The target is a DUF559 domain-containing protein from a Flavobacteriaceae bacterium.

Target sequence: MRNRSQLELKFILLWKEVEGQPLCEEHRFHEKRKWRFDFAHIEAKVAIEIEGGIWNQSRHTKAVGYIKDCEKYNTALFNGWAVIRLPSHWITEEVLLSVKKLIEERCQTSTQNTGQAP

Starting minibinder: PTAEELEARIKSQKKYINGQLKYMNGLLEEDKLDGAEKANVRETIDALEQFLAIMDENAREWRAKIKAAQ

Co-folded model of the target and the binder:
């Protein structure tokens, strides 16, 4: 069982406070690889990854873990996912409201399926 | 947030997203992707460009809130 980090809990609580859309936790996006997004809105194809550190990050970009994450994120891109990566200091009301609005707008652009046009 | 904190955060976010956009456009220019992959990359580019526009709109709202609290 994967324990939620303190940062993931902070995101969840603030996402509820801004009345964000329901998100799928630990979403698998690849049939063969065990890659997961921390949170995902499947219809909008918006993923949210909580970064477990601050981007003071030259050391992290050289680790094997970062190489695997680059492959993961490239594959997500090739499958049409917009991946929003949030370091600790970006888990804030204004950032989450921007993500909420992105999801809203991407759902609205499916006008033939939802029946509403501007 | 203070005005200074807001502007620093916006600047950092835009730099990060613009870096992703540059990478994705580079992938399209290399023409090594199949048609479905190209369409998906273009859709992601559109989403991130939308996100940049949304951040600008929300920044205006937050700037107004900070000014009104003075």
């Amino acid at each position: 069982m994967r324990n939620r980090s303190q940062l993931e809990l902070k995101f969840i609580l603030l996402w509820k406070e801004v009345e964000g859309q329901p998100l799928c936790e630990e979403h698998r996006f690849h049939e063969k690889r065990k890659w997961r997004f921390d949170f995902a809105h499947i219809e909008a194809k918006v993923a949210i990854e909580i970064e477990g550190g601050i981007w003071n990050q030259s050391r992290h970009t050289k680790a094997v873990g970062y190489i695997k994450d680059c492959e993961k994120y490239n594959t997500a891109l090739f499958n049409g996912w917009a991946v929003i990566r949030l370091p600790s200091h970006w888990i804030t009301e204004e950032v989450l409201l921007s993500v909420k609005k992105l999801i809203e707008e991407r759902c609205q652009t499916s006008t033939q399926n939802t029946g509403q046009a501007p | 947030p203070t005005a200074e904190e807001l502007e620093a955060r916006i600047k950092s976010q835009k730099k990060y997203i613009n870096g992703q956009l540059k990478y994705m456009n580079g992938l399209l220019e290399e023409d090594k992707l199949d048609g479905a992959e190209k369409a998906n990359v273009r859709e992601t580019i559109d989403a991130l460009e939308q996100f940049l526009a949304i951040m600008d709109e929300n920044a205006r709202e937050w700037r107004a809130k900070i000014k009104a609290a003075q």

All structures and outcomes here are computed, and no affinity has been measured.

What happens when the starting binder, our first template, receives R9->A/T44->A/Q50->L?

Prediction: It binds much worse, with no reliable placement on the target. R9, in the binder's first helix, has a salt bridge to target E94, a hydrogen bond to the H89 backbone and contacts with W90 and T92. In the second helix, T44 and Q50 hydrogen-bond to the target's W81 backbone and E105, respectively. The replacement side chains can make none of these bonds, though which loss matters most is unclear.

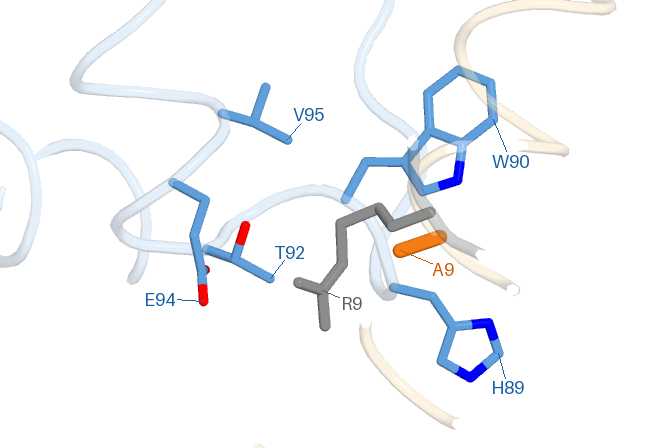
R9->A near target H89, W90 and E94, with the old side chain gray, the new one orange and target residues blue. In every panel, a dashed line is a polar contact in that particular model; the discussion ignores those that don't recur across predictions.

How does V41->I fare?

Prediction: This variant binds far worse. V41, in the second helix, rests against target L77 and F78, while isoleucine keeps only the F78 contact. Both side chains are hydrophobic and branched, so the extra carbon may simply be too much for the space.

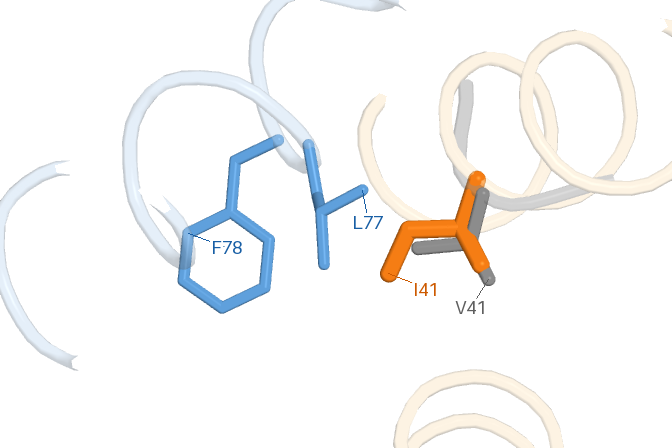
V41->I beside target L77 and F78.

What about I54->L, further along that helix?

Prediction: Binding is much weaker, and the complex has no dependable arrangement. I54 lies against S98, K101, L102 and E105 on a target helix. Leucine is the same size but branches further from the backbone, which suggests that shape matters here.

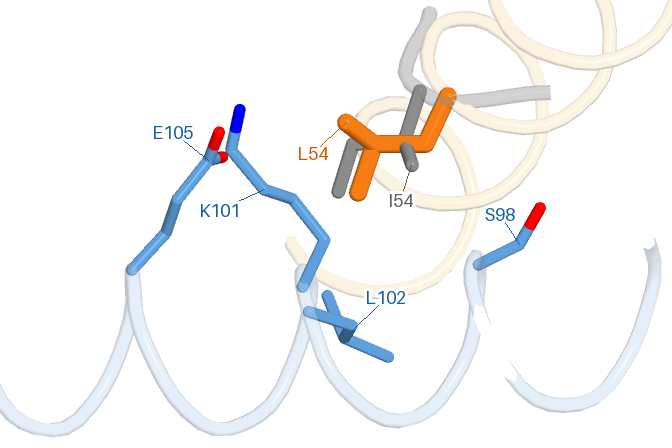
I54->L with target S98, K101, L102 and E105.

What does V41->R do?

Prediction: The design binds far worse and cannot be docked with confidence. A long, charged side chain is probably a poor partner for hydrophobic target L77 and F78. Since isoleucine also falls short, this spot seems to call for something both nonpolar and compact.

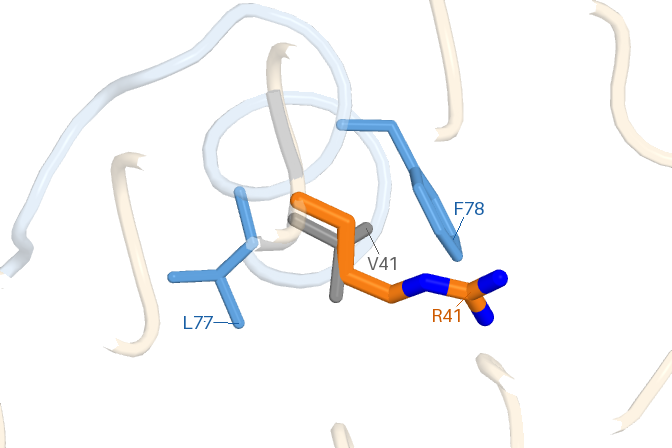
V41->R next to target L77 and F78.

How does the second helix respond to A47->L/L48->K/F51->W?

Prediction: Binding drops sharply, leaving the binder's position uncertain. In the template, A47 meets target R106, L48 grazes A82 and I84, and F51 sits among I84, S98, V99 and L102. Two larger side chains and a new charge could crowd this largely hydrophobic patch, but their effects cannot be separated.

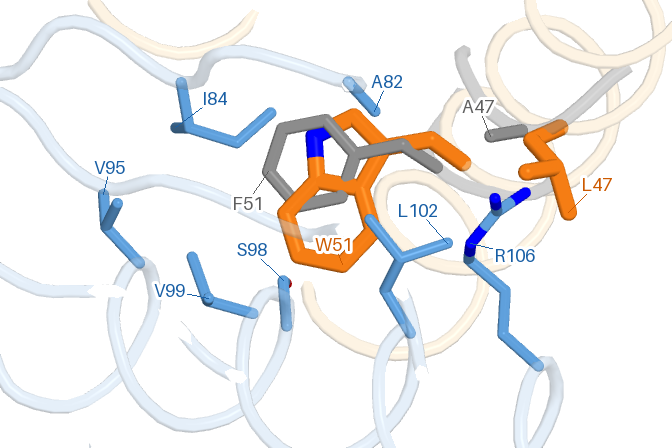
F51->W and A47->L overlaid on the template's pose, near target I84, V99, L102 and R106.

Where does N40->V/A47->D/I54->N lead?

Prediction: To much worse binding, without a trustworthy pose. Valine cannot reproduce the hydrogen bond from N40 to the backbone of target F78, and asparagine offers less nonpolar surface to target L102 than I54 does. Aspartate at 47 could in principle pair with target R106, but the set as a whole shows no benefit.

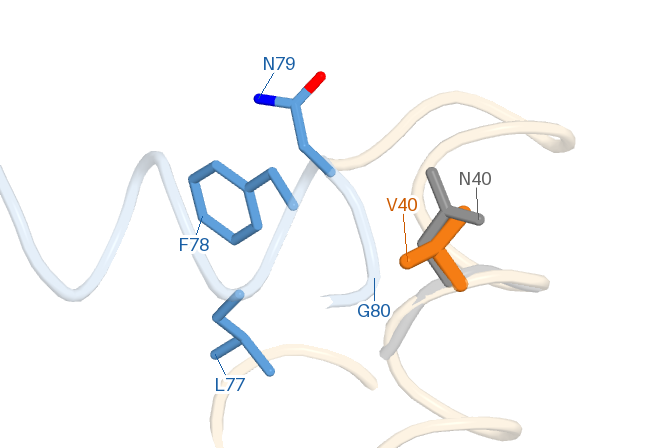
N40->V overlaid on the template's pose, beside target L77, F78, N79 and G80.

And N40->G/T44->V/W62->K?

Prediction: This design binds better, and it becomes the template. G40 gives up the hydrogen bond to target F78 and only brushes that region. V44 loses threonine's bond to target W81 but nestles against L77, G80, W81 and A82. Where W62 lay against target E93 and E94, K62 forms a salt bridge with E94.

Elsewhere, binder E37 gains contact with target F78, while L6, R9 and L27 lose their packing on target E94, W90 and F78, respectively. Nonpolar fit at 44 and the new charge pair are both plausible contributors. The two lost hydrogen bonds appear dispensable in this combination.

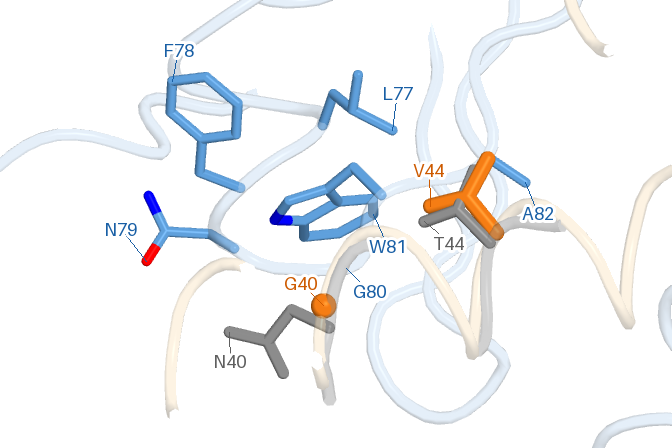
T44->V and N40->G along the target stretch from L77 to A82.

What is the effect of A64->E?

Prediction: Binding improves, so the change joins the template. Neither residue at this position, late in the second helix, keeps contact with the target, and the only other difference is that binder Y23 stops touching target Y66. The contacts do not explain the gain.

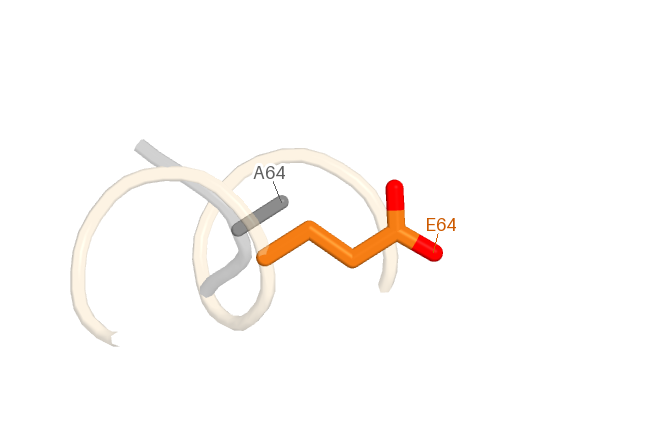
A64->E, with no target residue close enough to draw.

What comes of Y16->R/V44->L/D46->F?

Prediction: The variant binds much worse, and no convincing complex emerges. Y16, in the first helix, lies against target W55 and W90, so arginine removes an aromatic partner for them. Leucine may overfill the site V44 occupies, and phenylalanine replaces an aspartate that only skims target R106. Any of the three could be responsible.

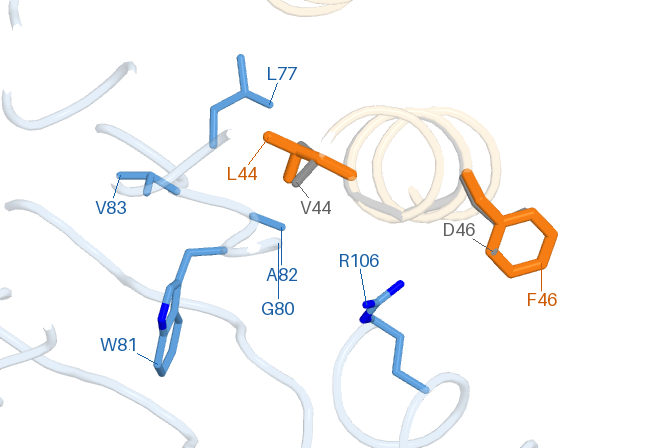
V44->L and D46->F overlaid on the template's pose, near target L77, W81, A82 and R106.

How does the binder do with R9->E/Q20->L/L33->F?

Prediction: Far worse binding results, with no settled pose. R9 pairs with target E94, and glutamate would likely turn that attraction into repulsion. The step also alters Q20, which touches target I67, and enlarges L33, a loop residue against target F78, so charge reversal is only one possible cause.

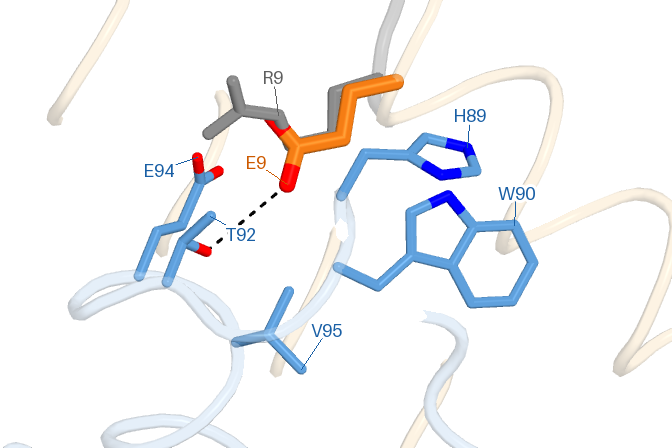
R9->E near target H89, W90, T92 and E94.

What follows from K15->W/E37->V/V44->D?

Prediction: Binding is greatly weakened, and the docking is unreliable. K15 has no lasting target contact, whereas E37 touches target F78. The likeliest suspect is aspartate at 44, which would put a charge against target L77 and A82, a surface that accommodates uncharged threonine and valine.

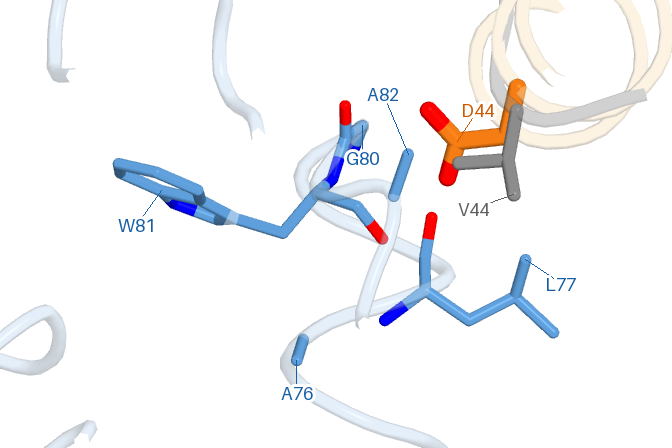
V44->D overlaid on the template's pose, beside target L77, G80, W81 and A82.

What if the template takes Y23->Q/Q50->R/I54->S?

Prediction: It binds far worse and has no credible placement. Y23, in the first helix, touches target K68 and hydrogen-bonds to N74, while Q50 now only skirts target L102, E105 and R106. Losing the tyrosine ring and shrinking I54 to serine probably removes useful packing on both helices, though neither change is tested alone.

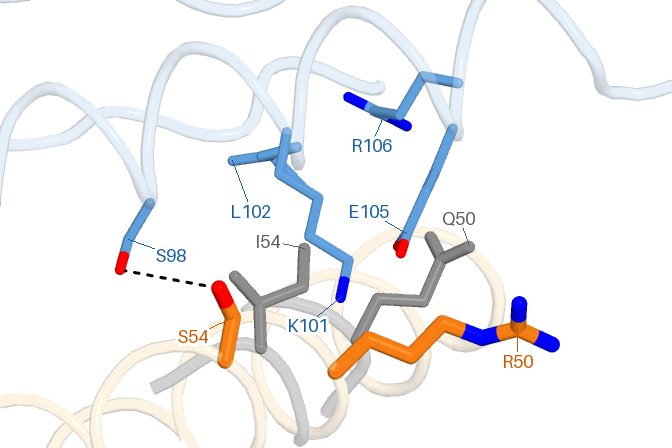
I54->S and Q50->R facing target S98, K101, L102, E105 and R106.

How about L6->R/Q13->M/D46->S?

Prediction: The binder binds better, and all three changes enter the template. L6 has no steady target contact, but R6 forms a salt bridge with target E94. M13 keeps glutamine's contact with target W90 and also reaches V95, as suits a flexible nonpolar side chain. S46 drops the faint contact with target R106.

Binder R9 regains its hydrogen bond to the target's H89 backbone and its packing on W90 and T92. Meanwhile, R9 and K62 lose their salt bridges to target E94, and Y16 leaves target W55. The gain may reflect better seating of the first helix, but no single change can claim it.

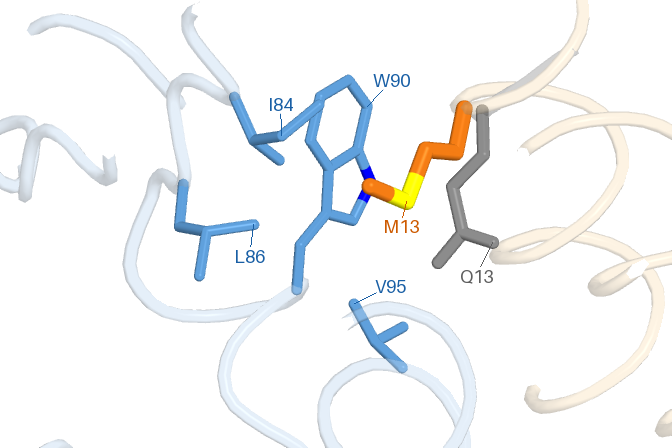
Q13->M among target I84, L86, W90 and V95.

What does Q20->I bring?

Prediction: Much weaker binding. In the current template, Q20 makes no persistent target contact, and neither does isoleucine. Binder I10 even gains a contact with target E94, so the contacts leave this loss unexplained.

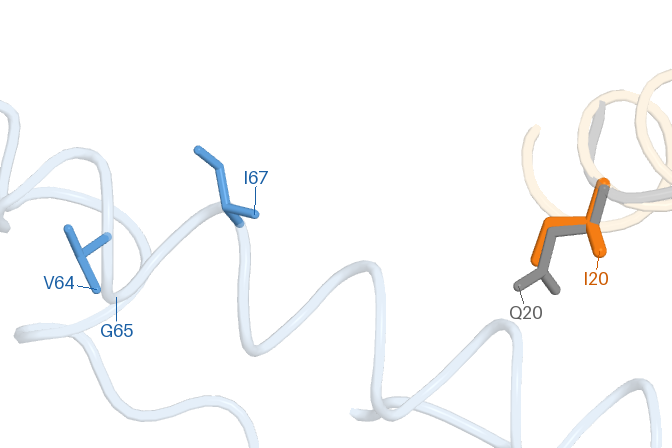
Q20->I near target V64, G65 and I67.

What is the result of R6->L/M13->Q/N58->D?

Prediction: The design binds much worse, with its pose left in doubt. Two changes restore starting residues, removing the arginine that pairs with target E94 and the methionine that reaches V95. The third puts a negative charge where N58 hydrogen-bonds to target S98. Earlier templates dock with L6 and Q13, so D58 is a suspect, although it is not isolated.

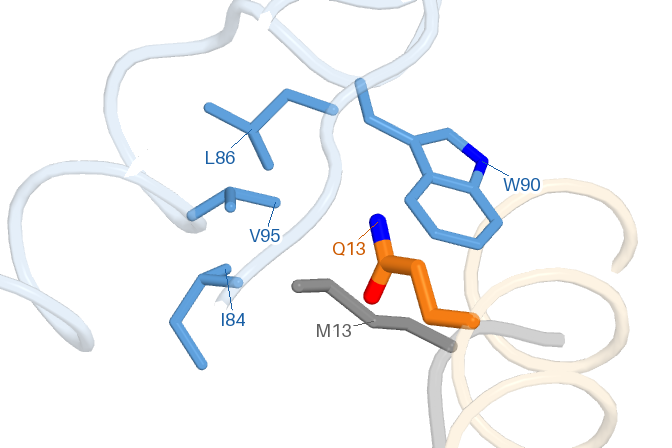
M13->Q with target I84, L86, W90 and V95.

How does S12->L/Q50->N/M55->L turn out?

Prediction: Binding falls steeply, and the binder cannot be positioned reliably. S12 hydrogen-bonds to target W90, which a leucine side chain cannot do, and the added bulk may clash. Q50 and M55 only graze the target helix carrying S98 and L102, but their changes could contribute too.

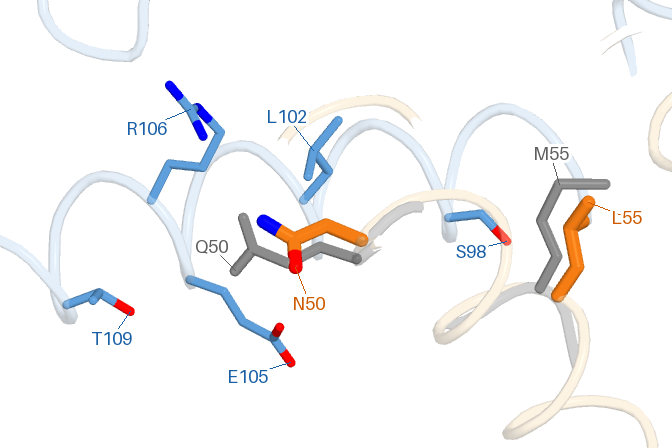
Q50->N and M55->L overlaid on the template's pose, near target S98, L102, E105 and R106.

The best design overall carries L6->R/Q13->M/N40->G/T44->V/D46->S/W62->K/A64->E. It is predicted to bind far better than the starting binder, with a confidently modelled interface.

Final sequence: PTAEEREARIKSMKKYINGQLKYMNGLLEEDKLDGAEKAGVREVISALEQFLAIMDENAREKREKIKAAQ

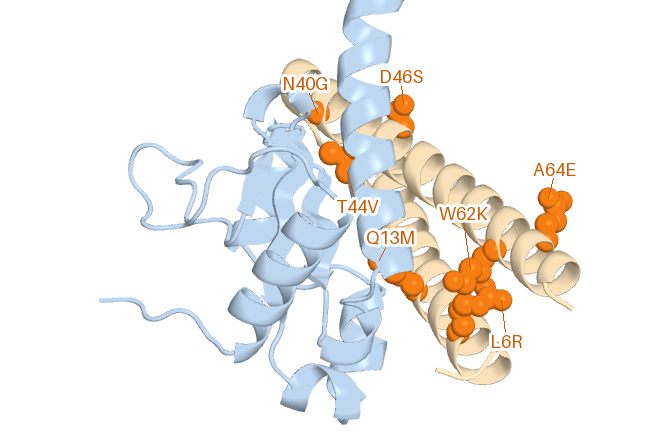
The final complex, with the target pale blue, the binder pale orange and side chains that differ from the start as orange spheres.

For this target, the predictions favor closely fitted nonpolar side chains on the binder's second helix: V41 against target L77 and F78, V44 against L77 and A82, F51 among I84, V99 and L102, and I54 beside L102. The evidence is firmest at 41 and 54, where even conservative single changes are predicted to weaken binding greatly. Binder M24 and L33 add further cover for target L77 and F78.

On the first helix, the favored design surrounds target W90 with R9, a small hydrogen-bonding S12, nonpolar M13 and aromatic Y16, and offers the positive charge of R6 to target E94. Polar contacts complete the interface, with binder Y23, E43 and N58 meeting target N74, R106 and S98, respectively.

The predictions argue against extra bulk or charge at 41 and reshaping 54. More tentatively, they disfavor large or charged residues at 44 and acidic ones at 9 or 58. Positions without steady target contact also deserve care, since the predictions prefer glutamate to alanine at 64 and glutamine to isoleucine at 20.